Designing a minibinder against a Geobacter DUF2019 protein

The target is a DUF2019 domain-containing protein from Geobacter sp. DSM 9736, and the sequence used here may be just one domain of it.

Target sequence: MSDEKVSRLQIRFTAAAKAHHDAIESMDEVRAVSHARLIEGLACSLRQLGDAGHGAVMALLACDEDAVAGMAAVCFIRSHTENSVAILRRLSEKHDLLGFRASVALERWEAGEWGP

Starting minibinder, 83 residues: MVKEEIKRLIKRVKKVKKKVKKHPFYESKDIKPIRENLEILEKKLEKLLDEEDEKKKLRKYNFLDSYFDEVVKLFDRIVKEEQ

Co-folded model of the target and the binder:
């Protein structure tokens, strides 16, 4: 597995998470659905890398861009629970839609309603 | 069928717009974006009534309905925290 593949997945995830956030904020259904599907695929690819993908997942969770860190927290909460929960708690304090969505995700996780 | 659901949602958006406008801090940095987004949402829903493709109309309705629910809950949370 080359560092170039992992780096490309991380870069694509970052761009897709920002674009998804922008689509939600602009009430653009087509773009929001398209980017959500792309993010699911990228997350799946990063999970399949196991240890090789760990560094990228940690970098995404630590991203300064809240839309990216929040999406990574949702995508990787099963494998990176402590870090992801901490991010969702921090984002939940925001008085905007990103903060609200983070709070809902955290509530679902803590209630055991995340799903398989 | 979807047309009637859109009309009902427009009525709910208008009701919430009045509630938000009456809030003492409706111009605050936290509430002003909500007020402005409700204006945009109403216009998008009114335009959606003219959509000819019923499948597209339904998908956009479901998206905007979910968006509205989130905005209302966000507003309610901000108001609760201000007390």

The site has two main patches. One centres on target M27, a hydrophobic loop residue near I24, E29 and A32, and meets binder helices 2 and 3. The other includes the target's H95 loop and the helical residues S92, L97, F100, R101 and S103, and is covered mostly by binder helix 3.

All structures and binding effects described here are predicted by computation rather than measured in a laboratory. Each variant makes one or more replacements in the binder and is compared with the template, the best design up to that point.

1. Q: What does I78T, late in helix 3, do to the design? A: It ranks far worse and is dropped. Binder I78 rests against target H95, whereas the threonine variant has no reliably predicted binding position. Threonine keeps the branched shape but is smaller and more polar, so it probably covers the histidine ring less well.

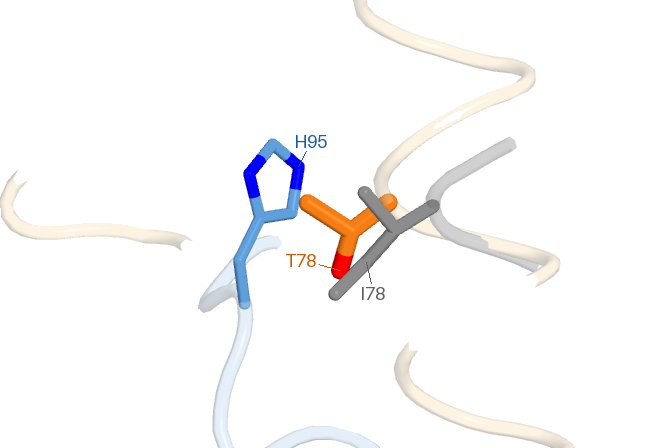
Close-up of I78T with target H95, showing the old side chain in gray, the new one in orange and the target in blue. These views use one predicted model apiece and draw its polar contacts as dashes; some don't hold up in repeat predictions, and the text doesn't count them.

2. Q: How does F63I in helix 3 fare? A: Predicted affinity decreases sharply, so the template keeps F63. That ring lies against target I24, M27, D28, E29 and A32, and with isoleucine the binder's placement becomes uncertain. Both residues are hydrophobic, which suggests that shape matters on this broad patch.

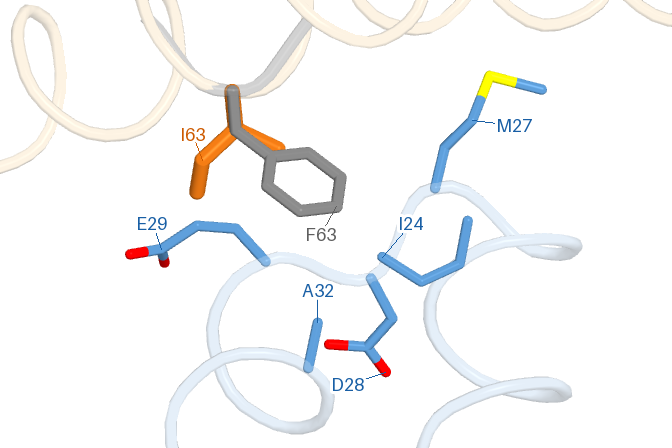
F63I overlaid on the template's pose, with target I24, M27, D28, E29 and A32.

3. Q: What follows from E70L/I78S/E81H, all in helix 3? A: The modelled interface deteriorates greatly, and the template stands. Binder E70 touches target F100 and forms a salt bridge with R101, while binder I78 and E81 meet target H95 through packing and a hydrogen bond, respectively. The variant gives no dependable complex. Lost charge pairing and poorer cover for H95 are plausible causes, but they cannot be separated.

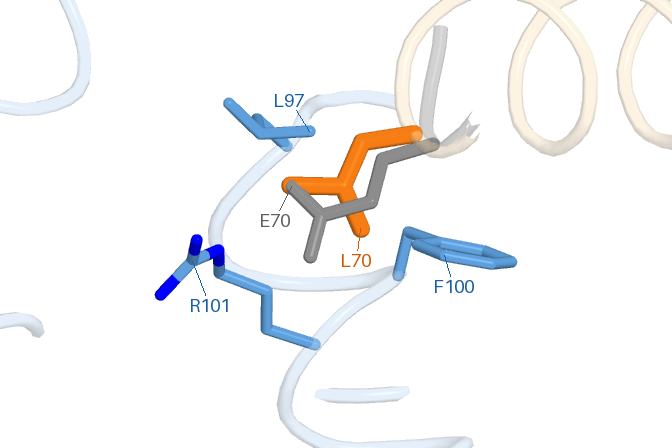
E70L superimposed on the template's pose, with target L97, F100 and R101.

4. Q: Where does L74N in helix 3 rank? A: Far worse than the template, which retains leucine. Binder L74 nestles against target H95, D96 and L97, but the variant cannot be placed with confidence. Asparagine is similar in size, so the likely problem is a polar amide where nonpolar packing is needed.

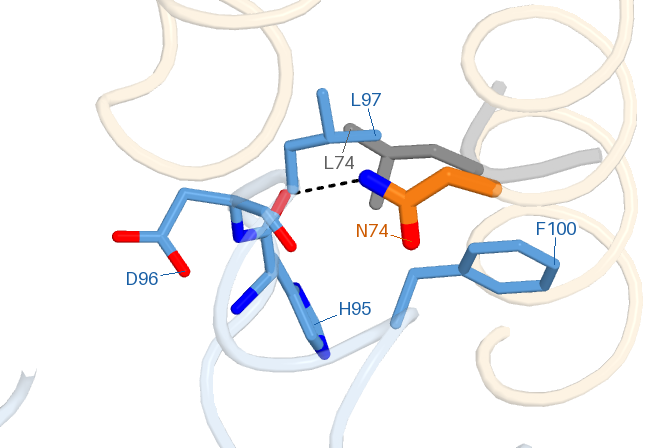
L74N beside target H95, D96, L97 and F100.

5. Q: What is the effect of N37L/F63A/K73R, spanning helices 2 and 3? A: A large decrease in predicted affinity rules it out. In the template, N37 grazes target M27, F63 covers the patch around it, and K73 leans on target F100. The new contacts are uncertain. Removing the F63 ring is a reasonable suspect given variant 2, although the other replacements may contribute.

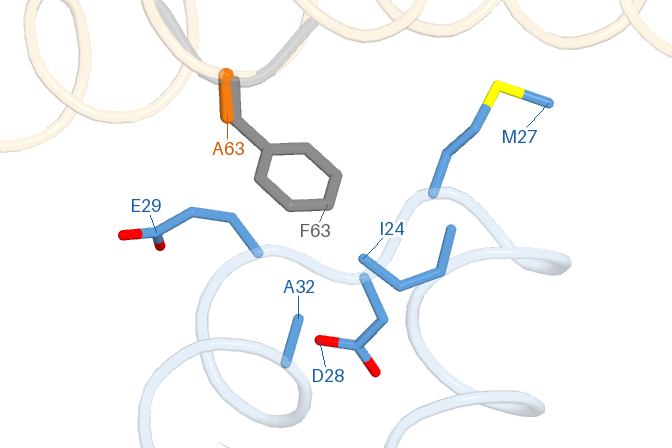
F63A laid over the template's pose, with target I24, M27, D28, E29 and A32.

6. Q: How does the design respond to K44L in helix 2? A: It ranks far worse, and K44 stays. The lysine lies against target M27, so leucine might seem a natural fit, yet no convincing binding arrangement emerges. The contacts do not explain this. Lysine's reach or charged tip may matter.

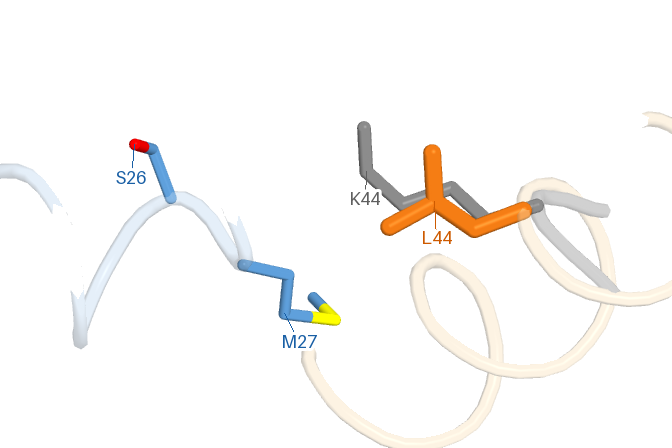
K44L overlaid on the template's pose, with target S26 and M27.

7. Q: What happens with D30K/N37S/F63W, in a loop, helix 2 and helix 3? A: The modelled interface deteriorates severely, and nothing is kept. Binder D30 hydrogen-bonds to target H95, while binder N37 and F63 lie by target M27. The variant has no trustworthy placement. Reversing the charge at position 30 could disrupt the hydrogen bond, and tryptophan could be too bulky at 63, but neither effect is isolated.

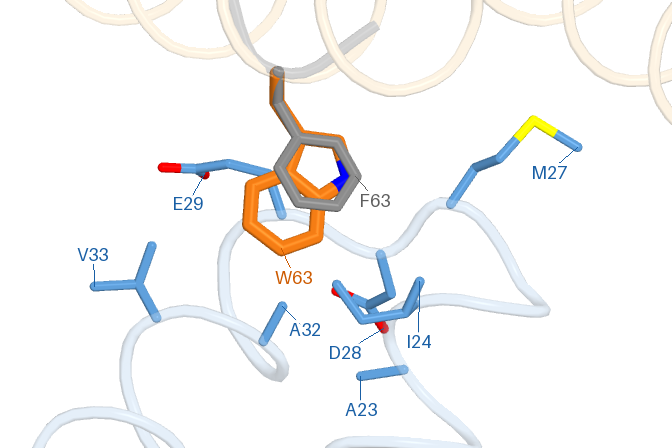
F63W superimposed on the template's pose, with target residues including I24, M27, E29 and A32.

8. Q: How does L41E/L74M/R77K, across helices 2 and 3, compare? A: Predicted affinity decreases steeply, leaving the template unchanged. Binder L41 touches target M27, and binder L74 meets target H95 through L97. Binder R77 hydrogen-bonds to target S103 and the backbone of S92 and K94. The variant's binding position is unresolved. A carboxylate beside the nonpolar M27 is one possible cost among the three changes.

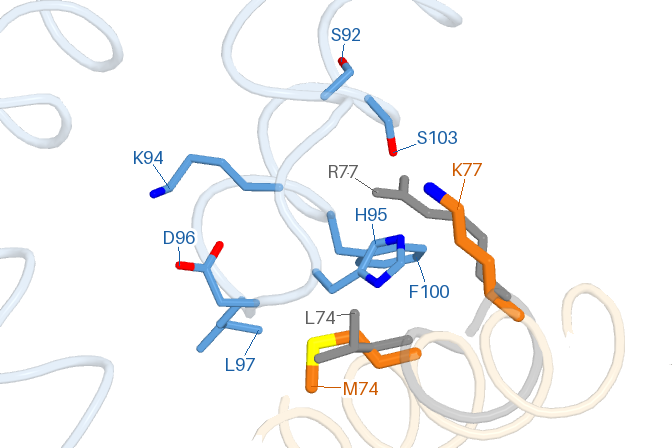
L74M and R77K with target S92, K94, H95, D96, L97, F100 and S103.

9. Q: What does the loop replacement D30I do? A: The design ranks worse, so D30 remains. Isoleucine still touches target H95 but cannot make aspartate's hydrogen bond. Binder R59 gains a contact with target E29, which does not make up the difference. This suggests that H95 favors a polar partner here as well as packing.

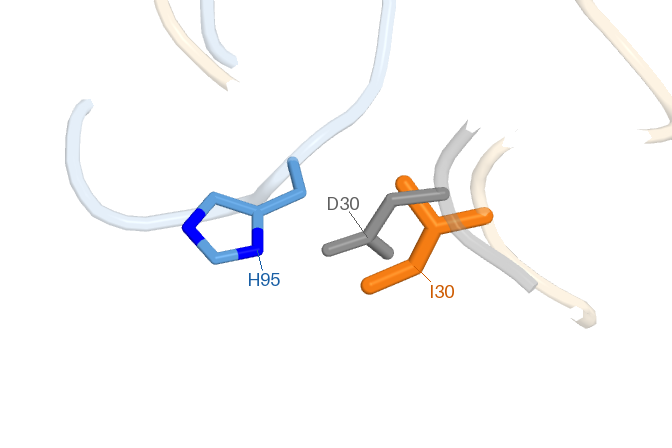
D30I next to target H95.

10. Q: What comes of N37R in helix 2? A: Predicted affinity increases, and this variant becomes the template. Asparagine only brushes target M27. Arginine packs against it, forms a salt bridge with target E25 and hydrogen-bonds to the E25 backbone. Its length and positive charge appear to bring an unused acidic group within reach.

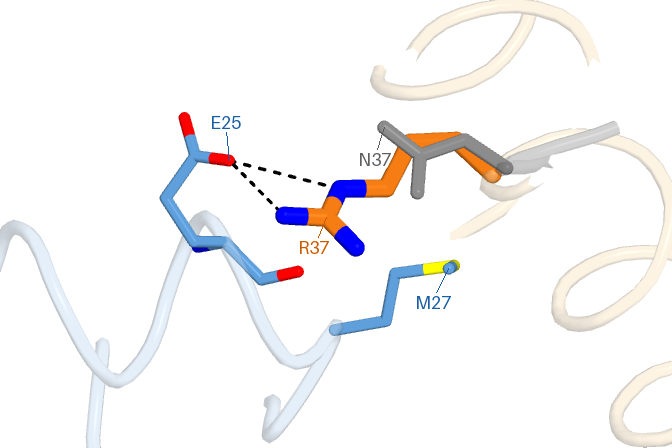
N37R with target E25 and M27.

11. Q: How does R37H/L41Y/L74M, in helices 2 and 3, perform? A: It ranks far worse and is discarded. The template pairs R37 with target E25, L41 with target M27, and L74 with target H95, D96, L97 and F100. No reliable contacts can be assigned to the variant. Shorter, mostly neutral histidine probably gives up the salt bridge, and either leucine replacement could disturb packing.

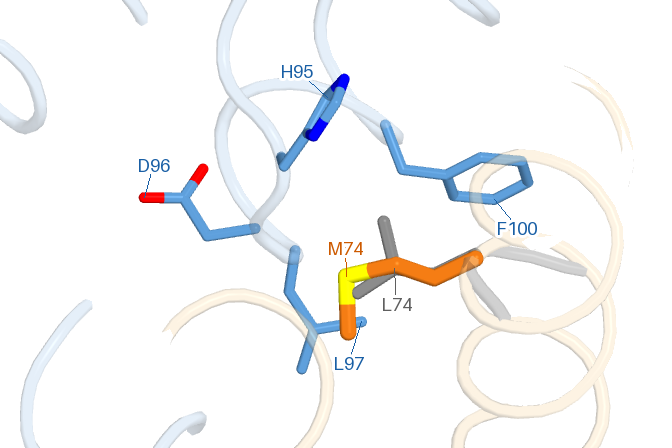
L74M laid over the template's pose, with target H95, D96, L97 and F100.

12. Q: What does R77K in helix 3 do by itself? A: Predicted affinity is about the same, and the template keeps arginine. In this template, R77 hydrogen-bonds to target S103 and the backbone of S92 and G99. Lysine keeps only the S92 bond, so the others seem dispensable. R77K alone is therefore an unlikely explanation for variant 8.

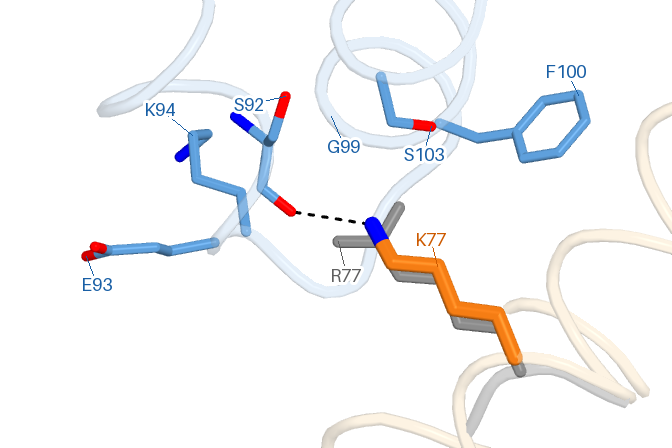
R77K among target S92, E93, K94, G99, F100 and S103.

13. Q: What is the result of F63M in helix 3? A: The modelled interface deteriorates greatly, so phenylalanine is retained. Its packing across target I24, M27, D28, E29 and A32 gives way to an uncertain complex. Flexible methionine, like branched isoleucine, seems unable to stand in for a flat, rigid ring.

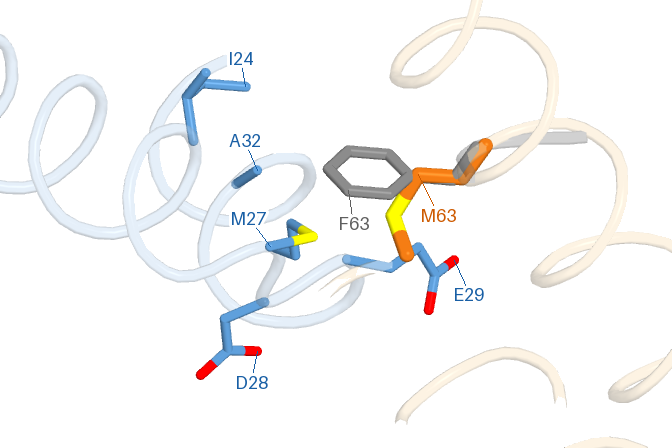
F63M overlaid on the template's pose, with target I24, M27, D28, E29 and A32.

14. Q: Where does F25K/K73G/R77K, in a loop and helix 3, rank? A: It ranks better, and all three replacements enter the template. Binder position 25 has no persistent target contact before or after. G73 gives up most of lysine's contact with target F100, and K77 keeps the bond to the target S92 backbone. Elsewhere, binder R37 gains packing against target L97. A small shift in fit may help, but the contacts offer no clear explanation, and no single replacement can take the credit.

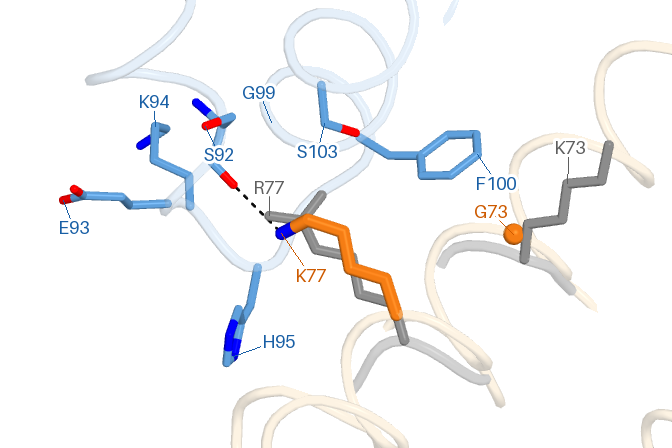
R77K and K73G with target residues including S92, H95, G99, F100 and S103.

15. Q: How does K44Y/K77Y/I78L, in helices 2 and 3, turn out? A: Predicted affinity decreases greatly, and the variant is set aside. Y44, Y77 and L78 preserve their predecessors' contacts with target M27, S92 and H95, respectively, and Y77 adds packing against target F100 and S103. However, binder L74 loses touch with target H95. The new side chains may alter the fit around that loop, though the contacts hardly account for so large a drop.

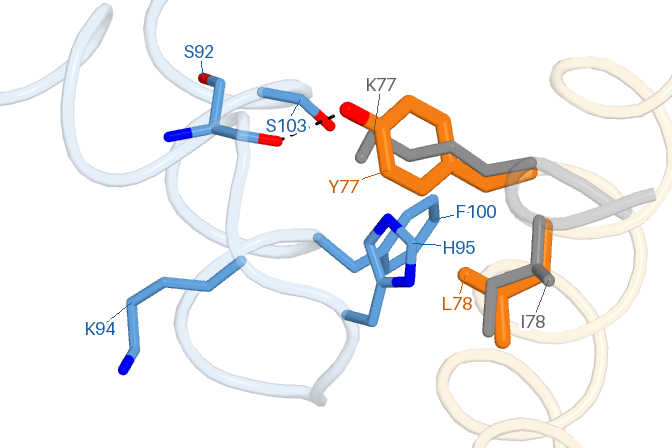
K77Y and I78L with target S92, K94, H95, F100 and S103.

16. Q: What about L64Y/V72A/E82M, all in helix 3? A: The ranking is essentially unchanged, and the replacements are not adopted. Y64 only skims target M27, where leucine packs, and binder positions 72 and 82 have no lasting target contact in either design. Binder K60 gains a salt bridge with target E29, while binder Y67 loses contact with target I24. The gains and losses may cancel.

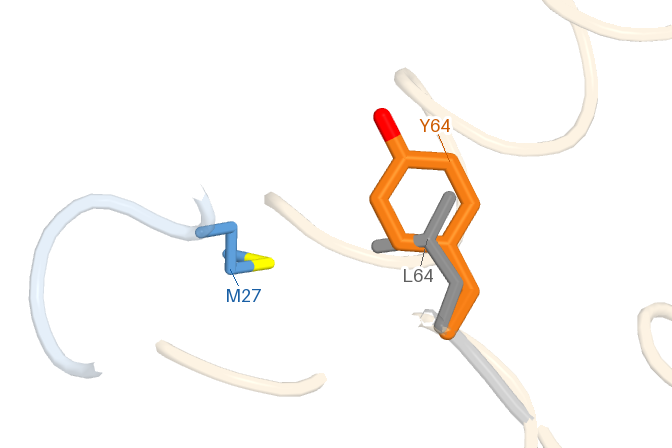
L64Y beside target M27.

17. Q: What does R37Y/L41E/L74K, across helices 2 and 3, produce? A: The modelled interface deteriorates severely, so the template stands. Tyrosine cannot reproduce R37's salt bridge with target E25, and charges replace the leucines facing target M27 and the H95 to F100 patch. The variant cannot be positioned reliably. Burying those charges is probably costly, but each replacement's share is unknown.

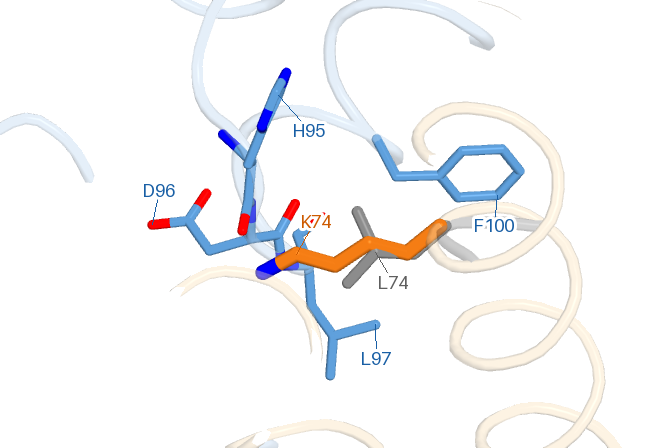
L74K superimposed on the template's pose, with target H95, D96, L97 and F100.

The best design overall is variant 14, which carries F25K/N37R/K73G/R77K. It ranks far better than the starting binder, and its interface is predicted with confidence.

Final sequence: MVKEEIKRLIKRVKKVKKKVKKHPKYESKDIKPIRERLEILEKKLEKLLDEEDEKKKLRKYNFLDSYFDEVVGLFDKIVKEEQ

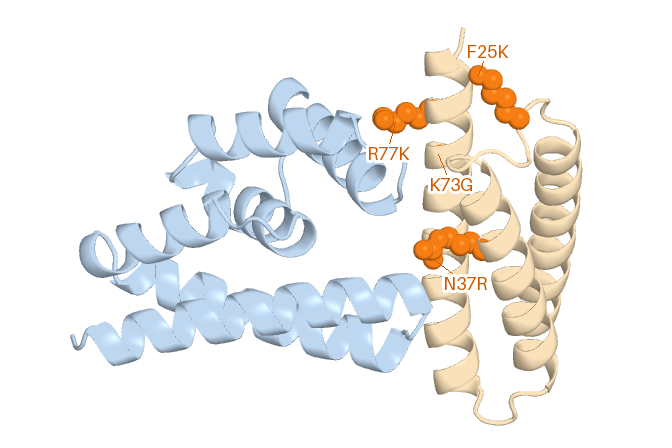
The whole final complex, with the target in pale blue, the binder in pale orange and the side chains that differ from the start as orange spheres.

Around target M27, the predictions favor an enclosure formed by binder I40, L41, K44, F63, L64 and Y67. Phenylalanine is preferred at 63 over isoleucine or methionine, and lysine at 44 over leucine, so hydrophobicity alone does not appear sufficient. Long, positive side chains suit the acidic edge of this patch. Binder R37, the only replacement shown to help alone, pairs with target E25, and binder R59 pairs with target E29 in the final model.

Around target H95, the predictions favor nonpolar packing from binder L74 and I78, flanked by hydrogen bonds from the acidic D30 and E81. Binder E70 adds a salt bridge to target R101, although neither E70 nor E81 is tested alone. Binder position 77 accepts arginine or lysine as a hydrogen-bond donor to the target S92 backbone, and the best design manages without a long side chain at 73.

The models argue against polar replacements at binder positions 74 and 78, removing the ring at 63, and giving up the hydrogen bond at 30. A charge at 41 also looks unfavorable, though that evidence comes only from combined replacements. Added bulk and extra contacts do not by themselves increase predicted affinity.